# Substitutions in a minibinder against D-aminoacyl-tRNA deacylase

The target was D-aminoacyl-tRNA deacylase from Thermodesulfobacterium geofontis.

Target sequence: MKLVIQRIKNASVLVNSQIISEIGQGLLVFACAEKGDDERILDWVAEKLVNLRIFSDKEGKLNLSIKDVGGEILLVSNFTVCGFLKKGTRPTFHLAESPEIAKNLLQKLAQKIREKGVSVKEGVFGAYMEVKLINDGPVTIYLEYPHNP

Starting minibinder: GEAVVYLKVDKKDNSAELRIPMPDGSLMILTPNMGAKSKKEKELDKLLDQMASFLANYAKDNKLNIKLFADKKAKKEAKKFAKKLKKEMKKLQ

Every structure described here, and every gain, loss or lack of change in binding, is a computational estimate rather than a measurement.

## The third strand and first helix

With G25T applied, predicted binding fell far below that of the baseline, the best design so far, which here was the starting sequence. Gly25, in the binder's third strand, had made a backbone hydrogen bond with target His147, but the mutant could not be placed reliably on the target. Glycine can adopt backbone angles that are difficult for threonine, so the substitution may have strained the chain.

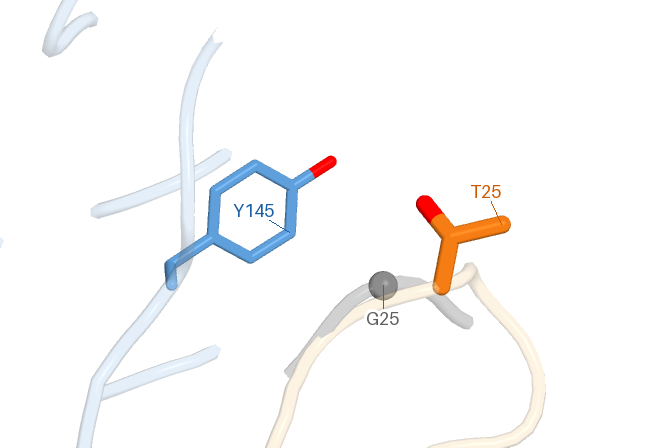
G25T near target Tyr145, with the old side chain in gray, the new one in orange and target residues in blue. Each close-up shows one of several predicted models, with close polar atoms joined by dashes; only those that persist from model to model count as bonds in the text.

When F54Y was introduced, the modelled complex was much weaker. Phe54, on the binder's first helix, had rested against target Leu52, Ile54, Leu62 and Ile141, whereas the mutant found no convincing position. Tyrosine adds only a hydroxyl, but this nonpolar patch probably offered it neither room nor a hydrogen-bonding partner.

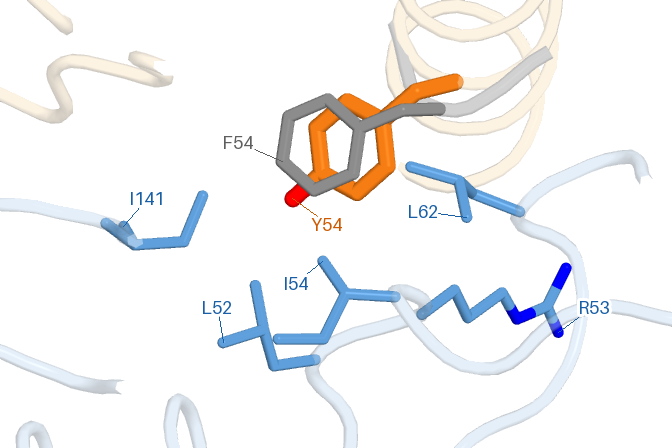
F54Y among target Leu52, Arg53, Ile54, Leu62 and Ile141.

Binding was evaluated for I29A, which hurt it in the prediction. Binder Ile29 had paired its backbone with target Tyr142 and laid its side chain against the same residue. The mutant's placement was uncertain. Alanine can still form backbone bonds, so lost packing and its lower preference for strands were the likelier causes.

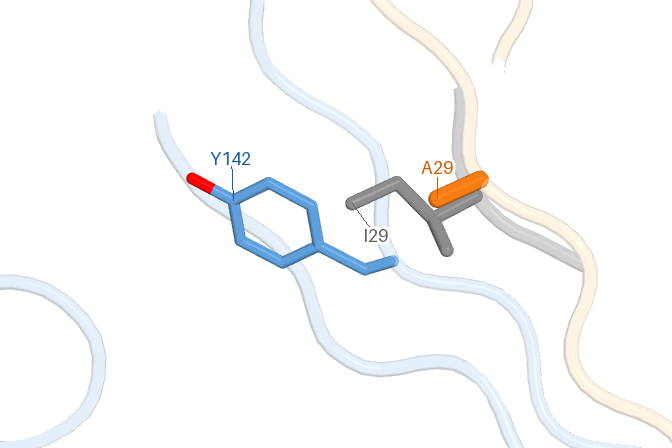
I29A beside target Tyr142.

The double mutant D24L/S53T behaved as a poorer binder in the model. Asp24, in a binder loop, had touched and hydrogen-bonded to target Trp44. Ser53, on the first helix, had lain against target Lys61 and bonded to the backbone of Leu62. No dependable complex emerged, and the loss could not be assigned to either substitution alone.

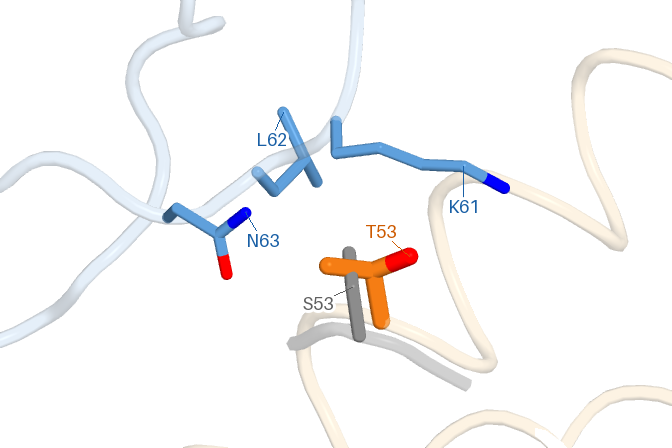
S53T near target Lys61, Leu62 and Asn63.

## The edges of the interface

N33S left the binder's predicted hold on the target tighter, and this mutant became the baseline. Position 33, in the third strand, only grazed target Gly137 and Pro138, whether as asparagine or serine. Meanwhile, binder Asp24 lost its contacts with target Trp44, and binder Gly25 lost its bond to His147. These changes did not explain the gain, but they suggested that those contacts were dispensable.

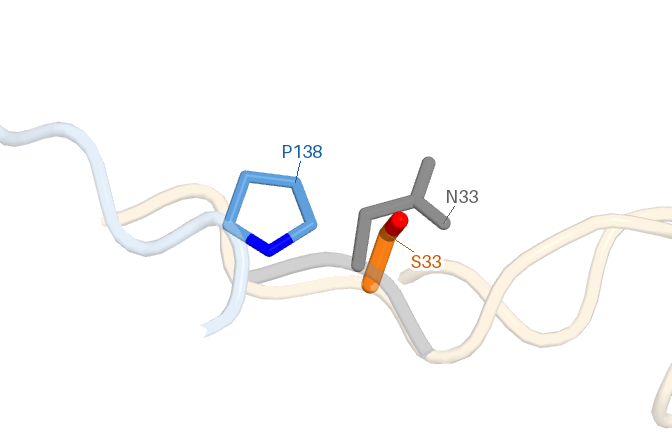
N33S next to target Pro138.

Put simply, N65D was expected to make the binder stick about as well as before, and it was not kept. Neither asparagine nor aspartate at this site in the binder's fourth strand had any lasting contact with the target, consistent with the added charge mattering little.

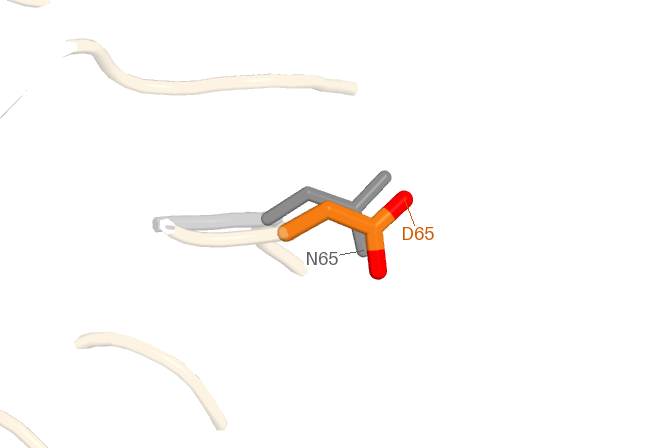
N65D, with no target residue close enough to be drawn.

## The nonpolar patch and its flank

With F54M applied, computed binding was sharply reduced. Binder Phe54 had contacted target Leu52, Ile54 and Leu62 in the baseline, and the mutant had no well-defined binding position. Methionine is nonpolar but flexible, and it lacks a flat face. Together with the tyrosine result, this suggested that the patch required a particular shape as well as a nonpolar surface.

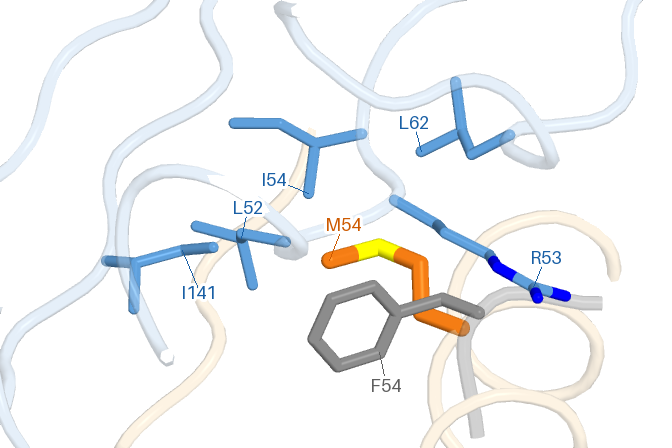
F54M among target Leu52, Arg53, Ile54, Leu62 and Ile141.

When S26Y and F54I were introduced together, the predicted complex was far weaker. Ser26, in the binder's third strand, had sat against target Trp44 and Tyr145, while Phe54 had covered the nonpolar patch. The model could not seat this mutant with any certainty. Tyrosine may have crowded its aromatic neighbours, and isoleucine may have filled the patch poorly, but their effects were not separated.

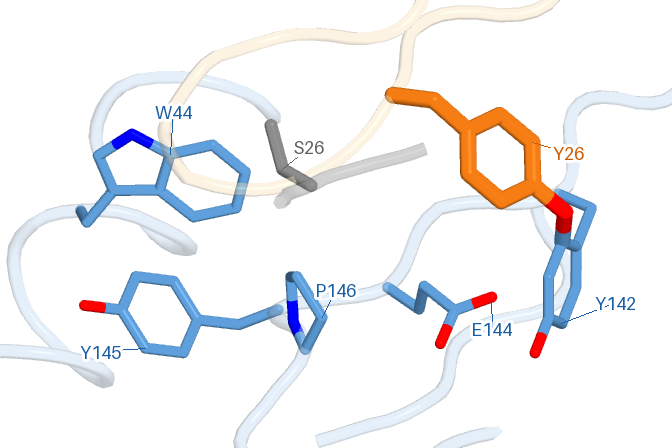
S26Y near target Trp44, Tyr142, Glu144, Tyr145 and Pro146.

## Around the rim

Binding was evaluated for P21S, which was predicted to help, so it joined N33S in the baseline. Position 21, in the binder's second strand, made no persistent target contact before or after, and the side chain of binder Thr31 lost a hydrogen bond to the backbone of target Thr140. The contacts therefore gave no reason for the gain. Replacing proline restores a backbone NH, which may have suited the binder's own sheet.

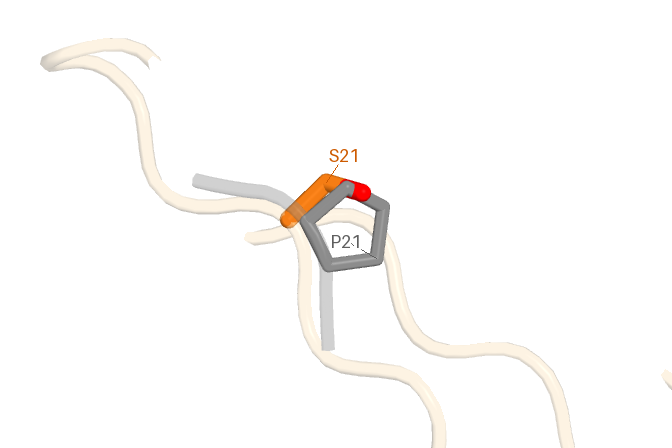
P21S, with no target residue near enough to be shown.

Mutant E88M behaved, in the model, much like the baseline and was set aside. Glu88, on the binder's second helix, had both leaned on target Lys61 and formed a salt bridge with it. Methionine kept only the packing. The charge pair apparently added little, as is common where water competes for charged groups.

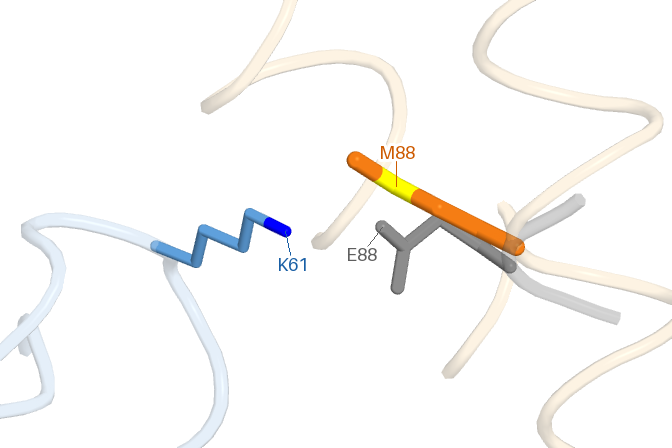
E88M beside target Lys61.

The reversion S33N left the computed hold on the target roughly as it was, so Ser33 stayed. In this baseline, the serine touched target Pro138 and shared a backbone hydrogen bond with it. Asparagine preserved the bond but not the packing, and binder Thr31 regained its side-chain bond to target Thr140. Serine's earlier advantage thus seemed to depend on the rest of the sequence.

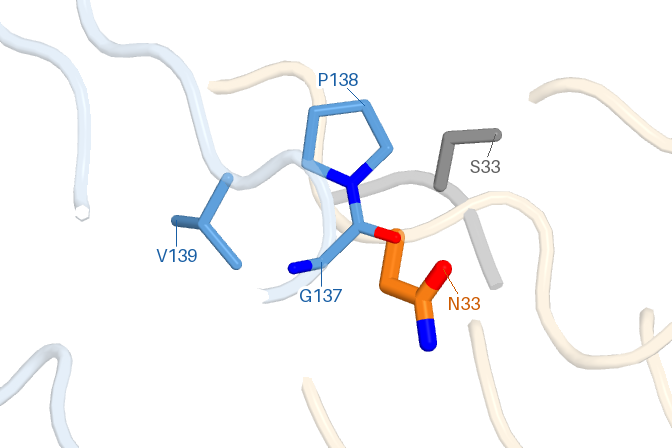
S33N near target Gly137, Pro138 and Val139.

## The surface around target Leu52 and Leu62

Put simply, F54Y, now tried alongside P21S and N33S, was predicted to make the binder stick far less tightly. Phe54 had been nestled against target Leu52, Ile54, Leu62 and Ile141, and the tyrosine mutant again yielded no trustworthy complex. Seeing this in two backgrounds strengthened the inference that the patch had no place for a hydroxyl.

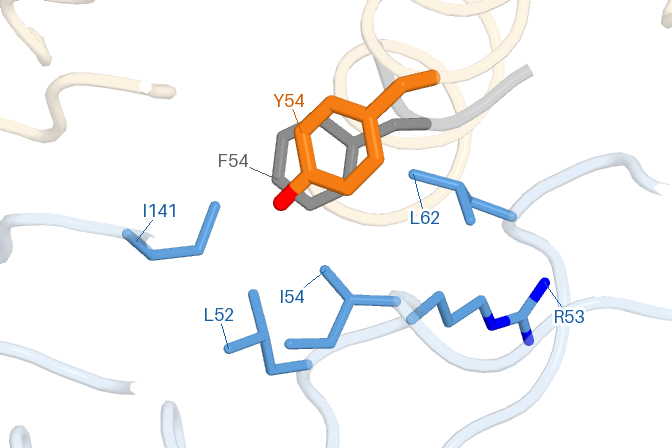
F54Y on the updated baseline, among target Leu52, Arg53, Ile54, Leu62 and Ile141.

With P32L applied, predicted binding was enhanced, and the substitution was carried forward. Pro32, in the binder's third strand, had only brushed target Pro138 and Val139. Leucine reached target Leu62 and packed against Val139, although binder Phe54 lost touch with Ile141. The longer side chain probably buried more nonpolar surface, and removing proline may also have eased the strand's geometry.

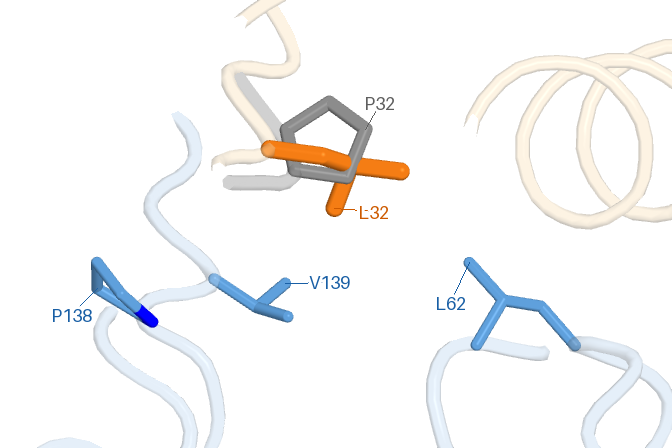
P32L near target Leu62, Pro138 and Val139.

When D61G was introduced, the modelled complex was about as tight as before, and the baseline stood. Asp61, on the binder's first helix, had formed a salt bridge with target Arg53, whereas glycine made no stable contact. Binder Phe54 regained target Ile141 but left Arg53, and binder Ser26 parted from Tyr145. This salt bridge, too, appeared replaceable.

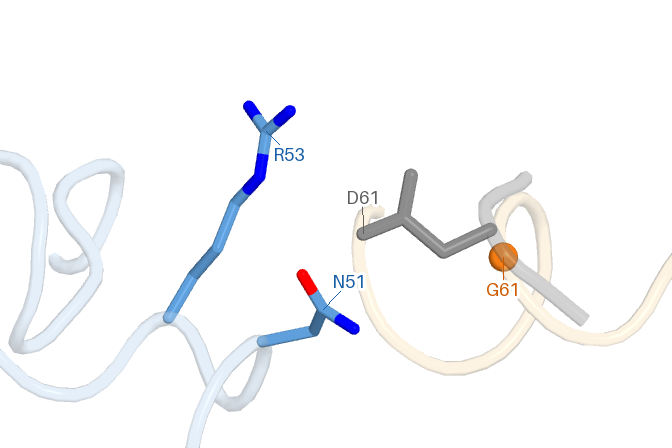
D61G near target Asn51 and Arg53.

Binding was evaluated for S53I, which made little predicted difference and was not adopted. Isoleucine traded serine's hydrogen bond to the target Leu62 backbone for packing on that residue, and it still touched Lys61. Binder Gln50 picked up a bond to the Leu62 backbone, but Phe54 lost target Arg53 and Leu62, and Glu88 lost its salt bridge. Gains and losses may have cancelled. This tolerance of a branched residue hinted, without proof, that D24L had been the costlier half of D24L/S53T.

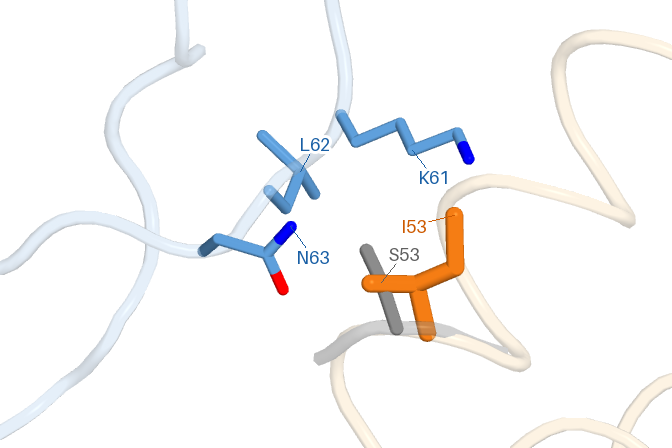
S53I near target Lys61, Leu62 and Asn63.

The double mutant M22G/M28L behaved as an improved binder in the prediction and became the baseline. Position 22, in the binder's second strand, had no sustained target contact in either form. Leu28, in the third strand, met the same target residues as methionine had: Leu52, Ile141 and Leu143. Binder Phe54 recovered Ile141, while Ser53 moved off target Lys61. The less flexible leucine may have fitted the surface better, but neither substitution was tested alone.

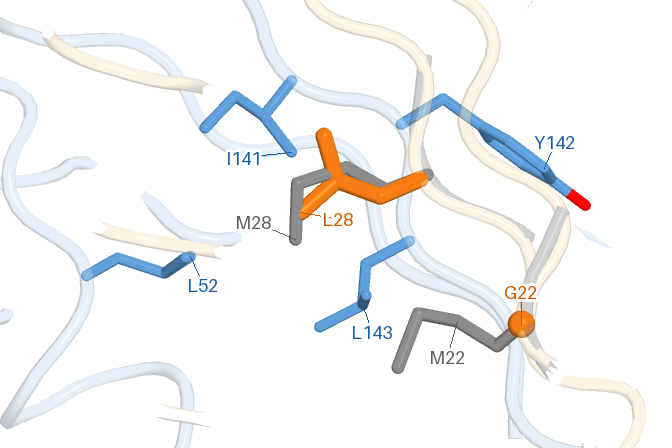
M28L and M22G, with target Leu52, Ile141, Tyr142 and Leu143.

## The interface as a whole

The best design carried P21S, M22G, M28L, P32L and N33S. It was predicted to bind far better than the starting design, and its interface was modelled with confidence.

Final minibinder: GEAVVYLKVDKKDNSAELRISGPDGSLLILTLSMGAKSKKEKELDKLLDQMASFLANYAKDNKLNIKLFADKKAKKEAKKFAKKLKKEMKKLQ

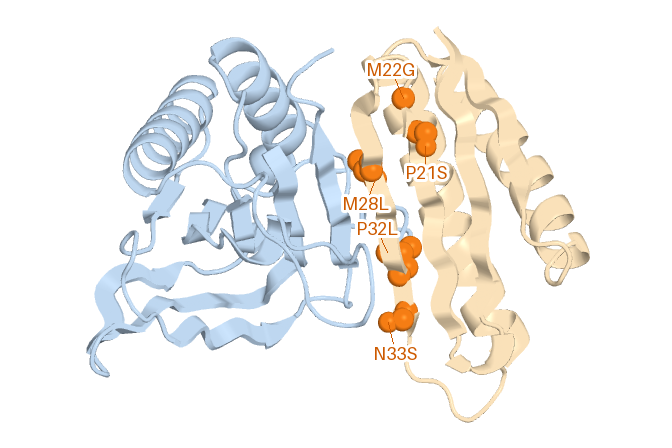
The final complex, with the target in pale blue, the binder in pale orange and side chains that differ from the start as orange spheres.

The predictions favored a binder strand paired with the target's own, with binder Leu27, Ile29 and Thr31 making backbone bonds to target Glu144, Tyr142 and Thr140. They also favored nonpolar side chains along that strand. Isoleucine outperformed alanine at position 29, against target Tyr142, and leucine outperformed proline at 32, against target Leu62 and Val139. Binder Leu28 and Leu30 covered target Ile141, with Leu28 also reaching Leu52 and Leu143.

On the first helix, the predictions strongly favored phenylalanine at position 54, facing target Leu52, Ile54, Leu62 and Ile141. Binder Tyr58 lay against target Lys48 and Leu52, and the polar Gln50, Ser53, Asn57 and Asn62 supplied hydrogen bonds nearby, though only Ser53 among these was varied. The salt bridges from binder Asp61 and Glu88 could each be removed at little predicted cost. Away from the target, serine was preferred to proline at position 21.

The models argued against tyrosine or methionine at binder position 54, threonine in place of Gly25, alanine at 29, and the pairs D24L/S53T and S26Y/F54I. Overall, they favored a well-paired strand and closely fitting nonpolar side chains over charge pairs at the rim.